# Nanobody substitutions against an IrrE N-terminal-like domain-containing protein

The target is an IrrE N-terminal-like domain-containing protein: MERTEESALSQPQESGRPGATRRPASPLVDPSLAPLLTKSPTLRAGLAQADHDNLGVEWGPAGGGTYLVPGVKIVIDENAIGQGPRIARSLSHEVGHHLFTEQPDRTSKQSYVNTLLRGEAAATLSNVQVQRELIAAGEPDIGVSGTGNRPQQYGVIAVELQAGRINRNQALGQIAEVFKTEAPSVGPHATYELYYGAH

The starting nanobody, numbered sequentially like the target, is: EVQLVESGGGLVQPGGSLRLSCAASGGTFSNALMGWFRQAPGKEREFVAAILWSNGLTAYADSVKGRFTISADNSKNTAYLQMNSLKPEDTAVYYCAKFSFFAPYDWGQGTLVTVSS

This is the structural model for those sequences.
């Protein structure tokens, strides 16, 4: 089933909520995002595939976070309204998750964790590819998640991929190796590798 | 089929003003994201301003903030770009566009703005 932009854009917008301010019907039509879309072929291609797959894109409540409901929708925290760079970062990340189609490998706990880490790497790769396109086009830096020098390492890997010195599978593996040592934002675990390993 | 027709371009002195119009037809515009781009000779087309038709939310390129105002008149299916305090670097062909995130934008034919003494 094919969904058009007009169908997605015509969804009714709830009004009358306490403290209500004017807002775009969806993140995709936020005017602050418009200039960035013209400058990122990677983001436009990812969004085109998401639309072909009937993946929705909608606002979520302030403070509720940004996430993917697999196969259903991307939800972007409405605190990002009017902040094109933040919206672009969020979209690029969640589109990266959506485009990652490897099935969880449950033959061992380690192989399962590796699949989840590769999924996070796909989101990160999408984010950093869009970031680099926008910076090259003279737009503000939308940022990439990660602490310490991890975003710089992701940038190096993206450059190697673009140059053809590594392929996509290799890039995901390399990003996953960097990502697995990142500390989760919640819970008692010191790294994402330990965090995913507890499931 | 979406059709966008720009008008209002011309020659103006530095510091002057012009108002561009974009008449839209052939589609549904009540929830459209519409905008203006410009292209100077030898340069890539660049974003100028956008408006969300349904509620009037706007965004502007930094180079035009405070000088240009985008607006819409739903009864006339028309978007406007009021350009004040014009500078020679604003000289370009101005294009109206209907934005799309997965397909080529719908474009008007362009209207020339020349800012020169």
């Amino acid at each position: 089933m094919e969904r058009t932009e007009e169908s997605a854009l015509s969804q009714p917008q709830e009004s009358g909520r306490p403290g209500a301010t004017r807002r775009p019907a969806s993140p995709l039509v936020d005017p602050s995002l418009a200039p960035l879309l013209t400058k990122s072929p990677t983001l436009r291609a990812g969004l085109a595939q998401a639309d072909h797959d009937n993946l929705g894109v909608e606002w979520g409540p302030a403070g509720g976070g940004t996430y993917l409901v697999p196969g259903v929708k991307i939800v972007i925290d409405e605190n990002a309204i009017g902040q094109g760079p933040r919206i672009a970062r969020s979209l690029s990340h969640e589109v990266g998750h959506h485009l990652f189609t490897e099935q969880p490998d449950r033959t061992s706990k380690q192989s399962y964790v590796n699949t989840l880490l590769r999924g996070e790497a796909a989101a990160t790769l999408s984010n950093v590819q869009v970031q680099r396109e926008l910076i090259a086009a003279g737009e503000p830096d939308i940022g990439v998640s990660g602490t310490g020098n991890r975003p710089q390492q992701y940038g190096v890997i993206a450059v190697e991929l673009q140059a053809g010195r590594i392929n996509r599978n290799q890039a995901l593996g390399q990003i996953a190796e960097v990502f697995k040592t990142e500390a989760p934002s919640v819970g008692p675990h010191a790294t994402y590798e330990l965090y995913y390993g507890a499931h | 089929e979406v059709q966008l027709v720009e008008s209002g371009g011309g020659l103006v002195q530095p510091g002057g003003s012009l108002r561009l119009s974009c008449a839209a037809s052939g589609g549904t515009f009540s929830n459209a994201l519409m905008g203006w781009f410009r292209q100077a000779p030898g340069k890539e087309r660049e974003f100028v301003a956008a408006i969300l038709w349904s509620n009037g939310l706007t965004a502007y390129a930094d180079s035009v903030k405070g000088r240009f105002t985008i607006s819409a008149d739903n009864s006339k299916n028309t978007a406007y770009l009021q350009m004040n305090s014009l500078k020679p670097e604003d000289t370009a062909v101005y294009y109206c566009a209907k934005f799309s995130f997965f397909a080529p934008y719908d474009w008007g034919q362009g209207t020339l703005v020349t800012v020169s003494s």

Every structure and binding outcome here is a computer prediction, and none has been measured.

## L57Q + Y105A

Should L57Q + Y105A be adopted, the target is predicted to be held more tightly. In CDR2, Q57 keeps the leucine's packing against target P24 and P31 but leaves R22 and R23. In CDR3, A105 gives up the tyrosine's contact with target T38 and hydrogen bond to R44. The binder shifts, bringing its P104 onto target T38. These contacts don't readily explain the gain, and neither substitution can be credited alone. Both enter the parent sequence.

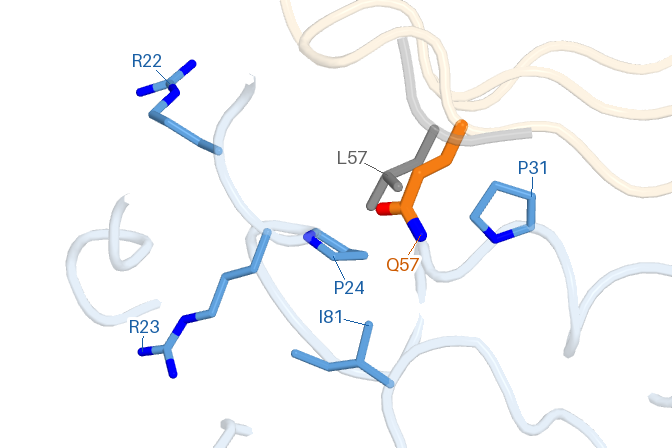
L57Q near target R22, R23, P24 and P31, with the old side chain gray, the new one orange and target residues blue. Here and below, any dashes link polar atoms that lie close in one sampled model; the text goes by what most predictions agree on, which may be fewer bonds.

## L52I + P104G

When you put L52I + P104G into the binder, predicted affinity falls sharply. The parent's L52 lies against target P24, V29 and P31, and its P104 against target T38, whereas the variant cannot be placed reliably. Isoleucine's branching near the backbone or glycine's flexibility could be responsible.

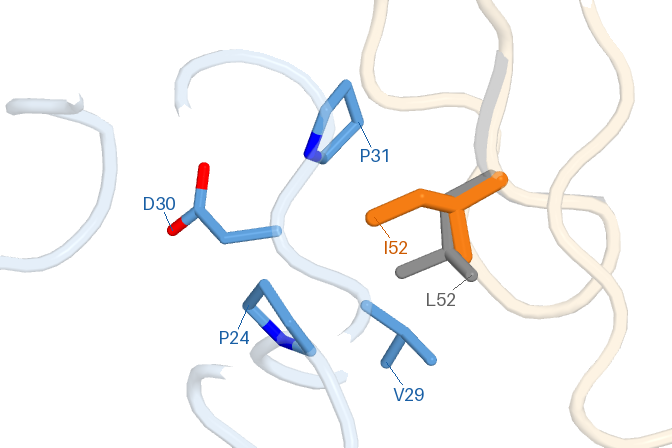
L52I laid onto the parent's pose, beside target P24, V29, D30 and P31.

## A59G + F101H

If A59G + F101H is introduced, binding is expected to weaken greatly. Binder A59 touches target P31, and binder F101 meets target R3, L28 and D51. Both substitutions reduce nonpolar surface, which may be why no convincing complex emerges.

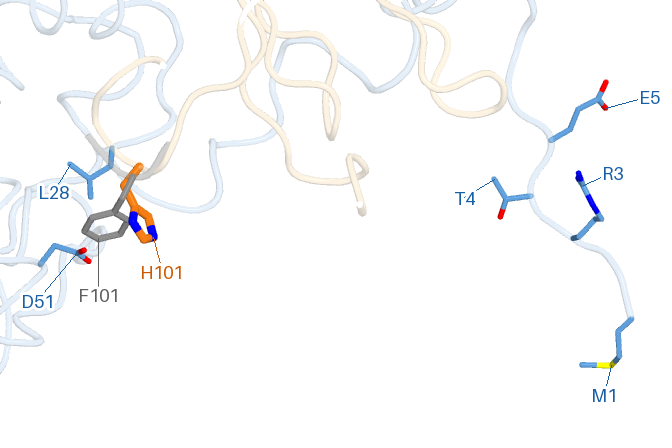
F101H with target R3, E5, L28 and D51.

## F102M

All told, the F102M variant is predicted to bind more weakly. Methionine reaches the same target residues as this CDR3 phenylalanine, L47, A48 and D51, although the binder shifts. A rigid ring probably covers this helical patch better than a flexible chain.

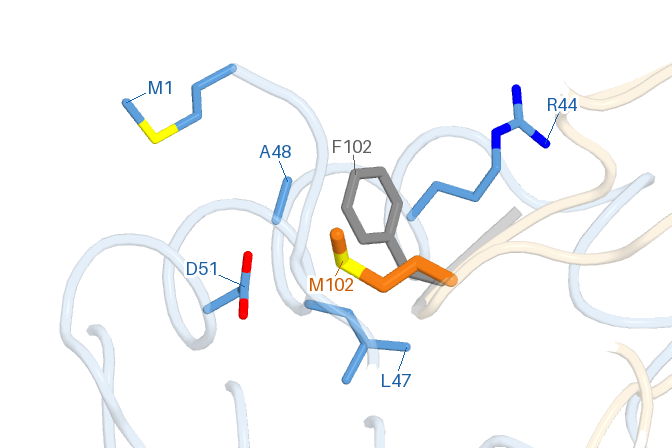
F102M with target R44, L47, A48 and D51.

## F99S

In the event of F99S, computed affinity drops steeply. F99 in CDR3 rests on the target helix at A34 and T38, and with serine the binding mode becomes uncertain. A small polar side chain presumably cannot replace that packing.

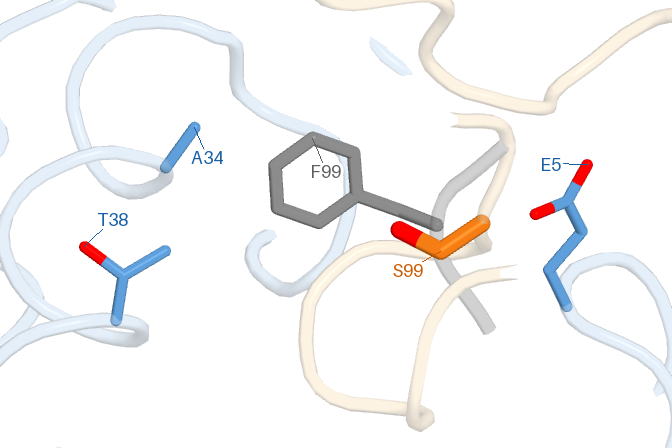
F99S laid onto the parent's pose, near target E5, A34 and T38.

## A103L

A103L is predicted to be favorable for binding. The CDR3 alanine only grazes target R44, whereas leucine packs against it, plausibly using the arginine's aliphatic stem. Binder F102 also exchanges target A48 for L28 and L37, while binder P104 leaves target T38. A103L joins the parent sequence.

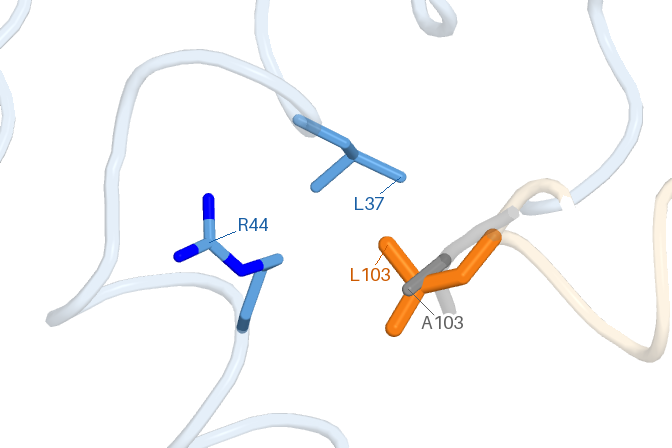
A103L with target L37 and R44.

## L33I

Should L33I be adopted, the modelled hold on the target weakens. L33 in CDR1 spans target V29 and P31, but isoleucine reaches only V29, and binder L52 loses its own contact with that valine. Since the two side chains are similarly hydrophobic, shape seems to matter here.

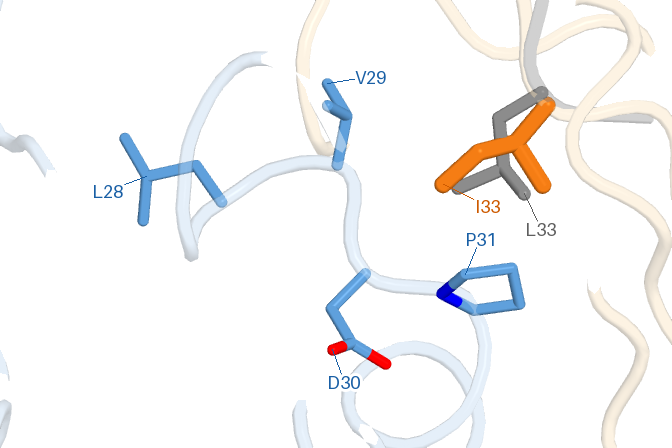
L33I near target V29 and P31, with the parent laid onto the variant's pose.

## L33I + F101L

When you put L33I + F101L into the binder, predicted affinity falls. I33 again misses target P31, and L101 makes no lasting contact where phenylalanine brushes target L28, V29 and D51. The binder shifts, and its framework F37 leaves target T38. L33I is unfavorable alone, so it could account for the loss.

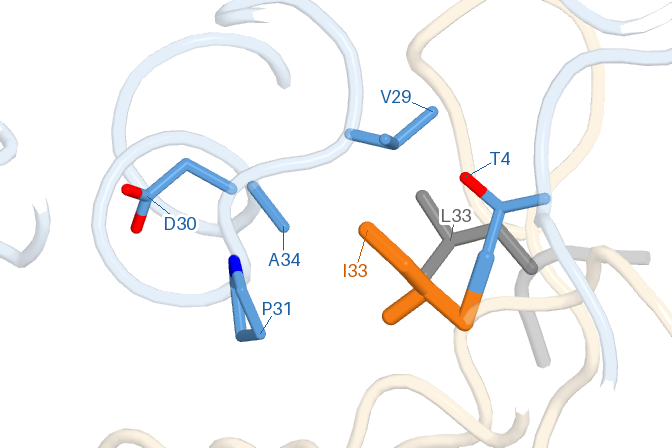
L33I in the double variant, with target V29, D30, P31 and A34.

## Q57R

If Q57R is introduced, binding is expected to weaken markedly. In the current parent sequence, Q57 hydrogen-bonds to target D30 and lies against P24 and P31. Arginine keeps both prolines and adds target I81, but loses the hydrogen bond without forming a salt bridge. A well-placed amide may be worth more than the extra reach.

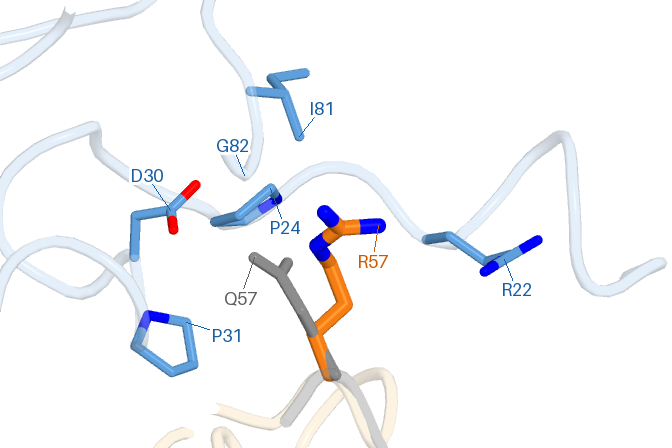
Q57R with target P24, D30, P31 and I81.

## P104E

All told, the P104E variant is predicted to bind far more weakly, with no dependable placement. Binder P104 has no persistent target contact by now, so lost packing doesn't explain this. Proline may instead hold CDR3 in shape.

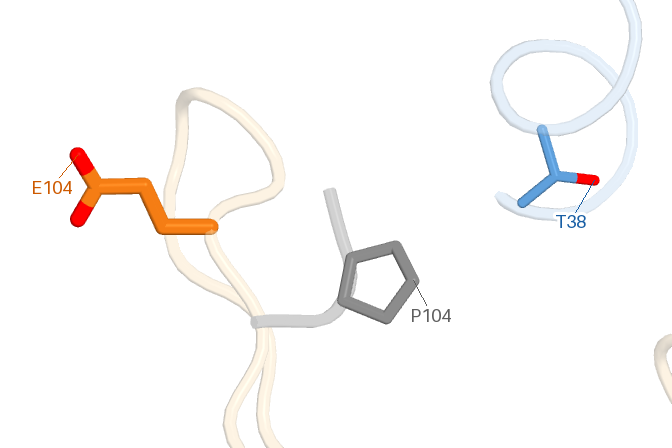
P104E laid onto the parent's pose, near target T38.

## L33Y + F101G

In the event of L33Y + F101G, expect a large decrease in affinity. The parent's L33 fits against target V29 and P31, while its F101 skims target L28, V29 and D51. The variant has no well-defined docking. Tyrosine may crowd the target loop, glycine may loosen CDR3, or both.

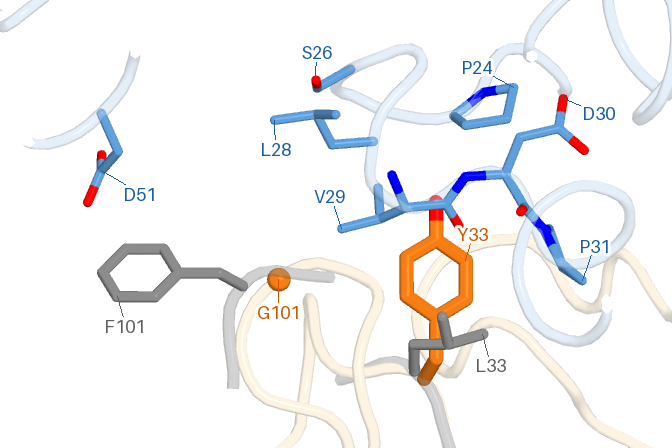
L33Y + F101G laid onto the parent's pose, with target L28, V29, P31 and D51.

## Q57V + F101K

Q57V + F101K is predicted to be strongly unfavorable. As the binder shifts, V57 keeps target P31, trades P24 for R22 and loses the hydrogen bond to D30. K101 replaces phenylalanine's glancing contacts with a salt bridge to target D51. The lost hydrogen bond recalls Q57R, though the lysine may carry its own cost.

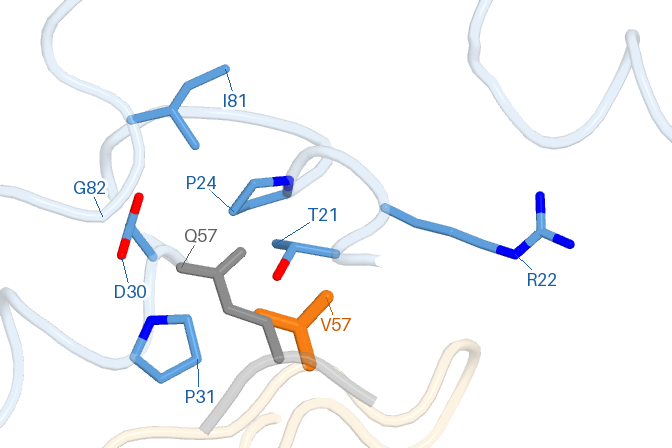
Q57V with target R22, P24, D30 and P31.

## N55E

Should N55E be adopted, the target is expected to be held much more weakly. N55 in CDR2 lies against target R22 and hydrogen-bonds to its backbone. Glutamate might seem a natural partner for arginine, yet it yields no reliable complex. It is longer and its side chain cannot donate a hydrogen bond, so it probably suits that backbone poorly.

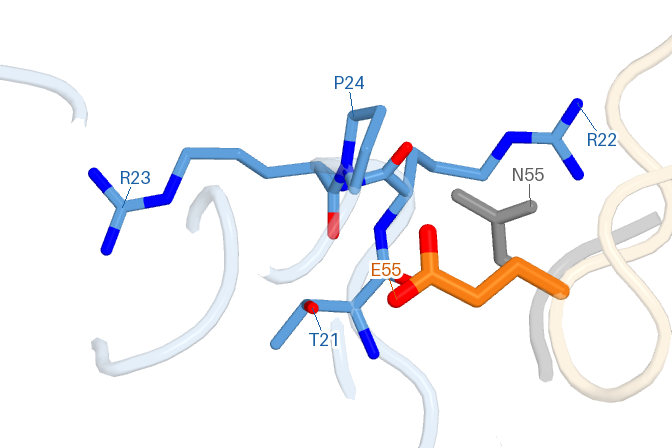
N55E laid onto the parent's pose, beside target T21, R22, R23 and P24.

## F99W

When you put F99W into the binder, predicted affinity rises. Both rings sit on target A34, and binder Q57 loses target P24, so no new partner explains the gain. The broader indole may cover the helix more fully, which would fit the result with serine. F99W joins the parent sequence.

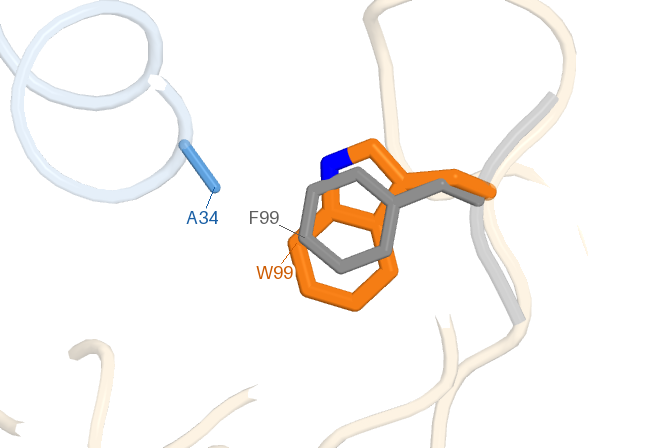
F99W with target A34.

## F102W

If F102W is introduced, modelled binding stays about the same. Tryptophan keeps target L28 and L47, drops L37 and picks up R44 and A48. The binder shifts and its L103 loses target R44, so gains and losses may cancel. The parent sequence keeps F102.

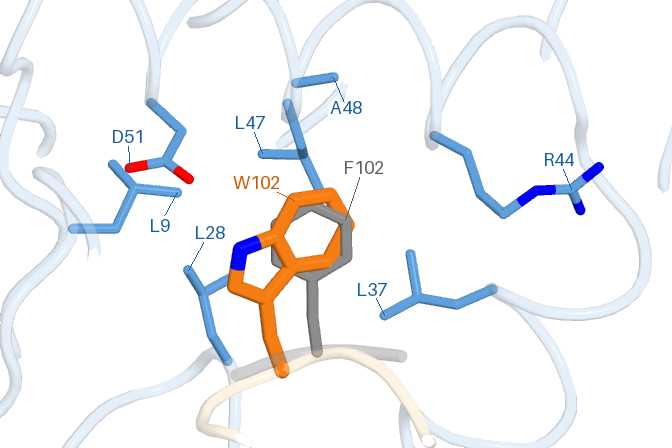
F102W with target L28, L37, R44, L47 and A48.

## F101L

All told, the F101L variant is predicted to bind much like the parent. Phenylalanine only brushes target L28 and V29, while leucine settles against target L28 and D51. Either hydrophobic side chain seems adequate, which further implicates L33I in the earlier pairing. F101 stays.

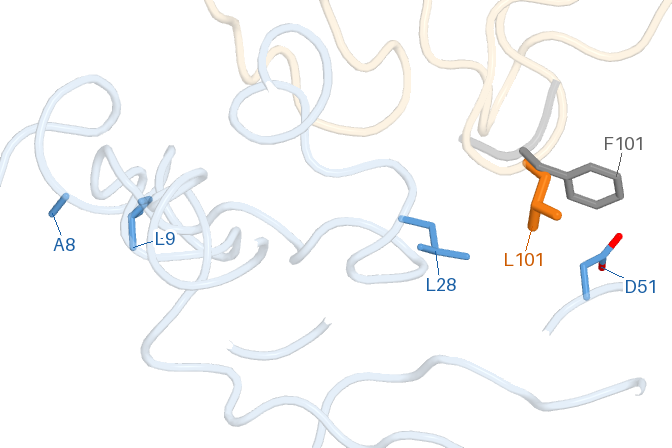
F101L with target A8, L9, L28 and D51.

## L52V

In the event of L52V, computed affinity decreases greatly. Binder L52 bridges target P24 and P31, but the shorter valine reaches only P31, and the binder shifts. Valine also branches near the backbone, as isoleucine does, so both reach and shape may count.

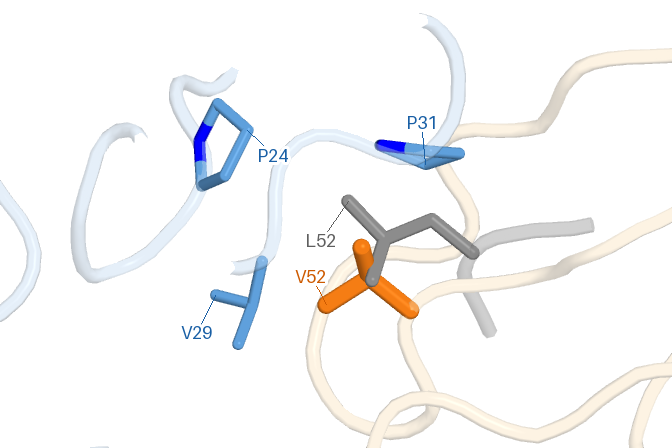
L52V with target P24, V29 and P31.

## A50S

A50S is predicted to be highly unfavorable, leaving the binder's placement uncertain. A50 in CDR2 makes only faint contact with target P31, too little to explain so large an effect. Perhaps a hydroxyl finds neither room nor a partner there.

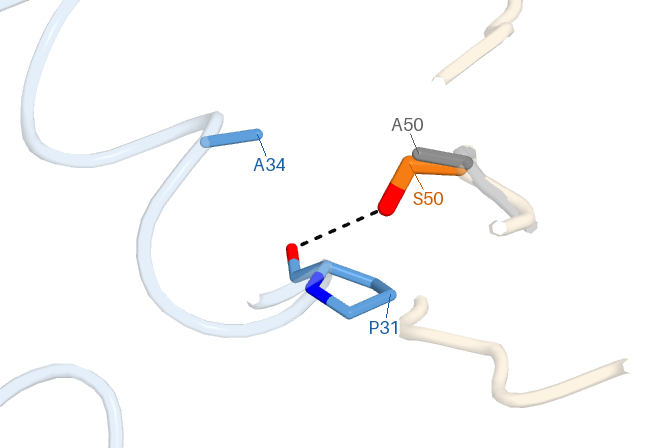
A50S with target P31 and A34.

## The design with L57Q + F99W + A103L + Y105A

The best design is predicted to bind far better than the starting nanobody, with moderate confidence in its modelled interface. Its sequence is: EVQLVESGGGLVQPGGSLRLSCAASGGTFSNALMGWFRQAPGKEREFVAAILWSNGQTAYADSVKGRFTISADNSKNTAYLQMNSLKPEDTAVYYCAKWSFFLPADWGQGTLVTVSS

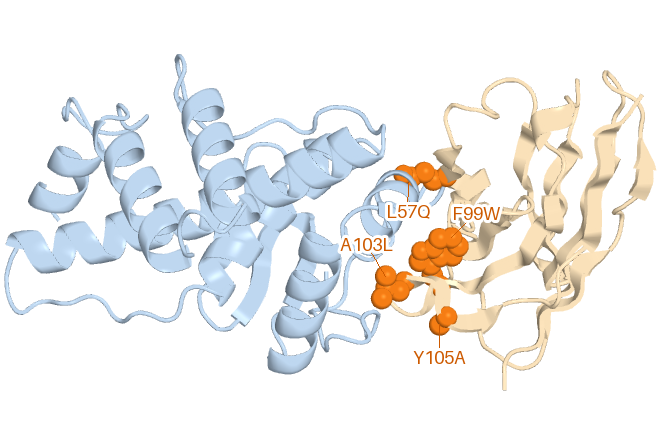
The whole final complex, with the target pale blue, the binder pale orange and side chains that differ from the start as orange spheres.

## What the predictions favor

Along the target loop from R22 to P31, the predictions favor closely fitted side chains. These are leucines at binder positions 33 and 52, alanine at 50, and neutral amides at 55 and 57 for hydrogen bonds to the target's R22 backbone and D30. Binder A59 also rests on target P31, though its contribution is never isolated.

Against the target helices, they favor large hydrophobic residues in CDR3: tryptophan at 99 over target A34, an aromatic ring at 102 near target L47, and leucine at 103 on target R44. Framework F37 and F47 cover target T38 and P35 but are untested. Binder position 101 accepts phenylalanine or leucine, proline is preferred at 104, and alanine at 105 is supported only alongside Q57.

In the binder, the predictions argue against β-branched residues at 33 and 52, serine at 50 or 99, methionine at 102, glutamate at 55 or 104, and arginine at 57. An opposite charge nearby on the target is not, in these models, reason enough to give up an existing hydrogen bond.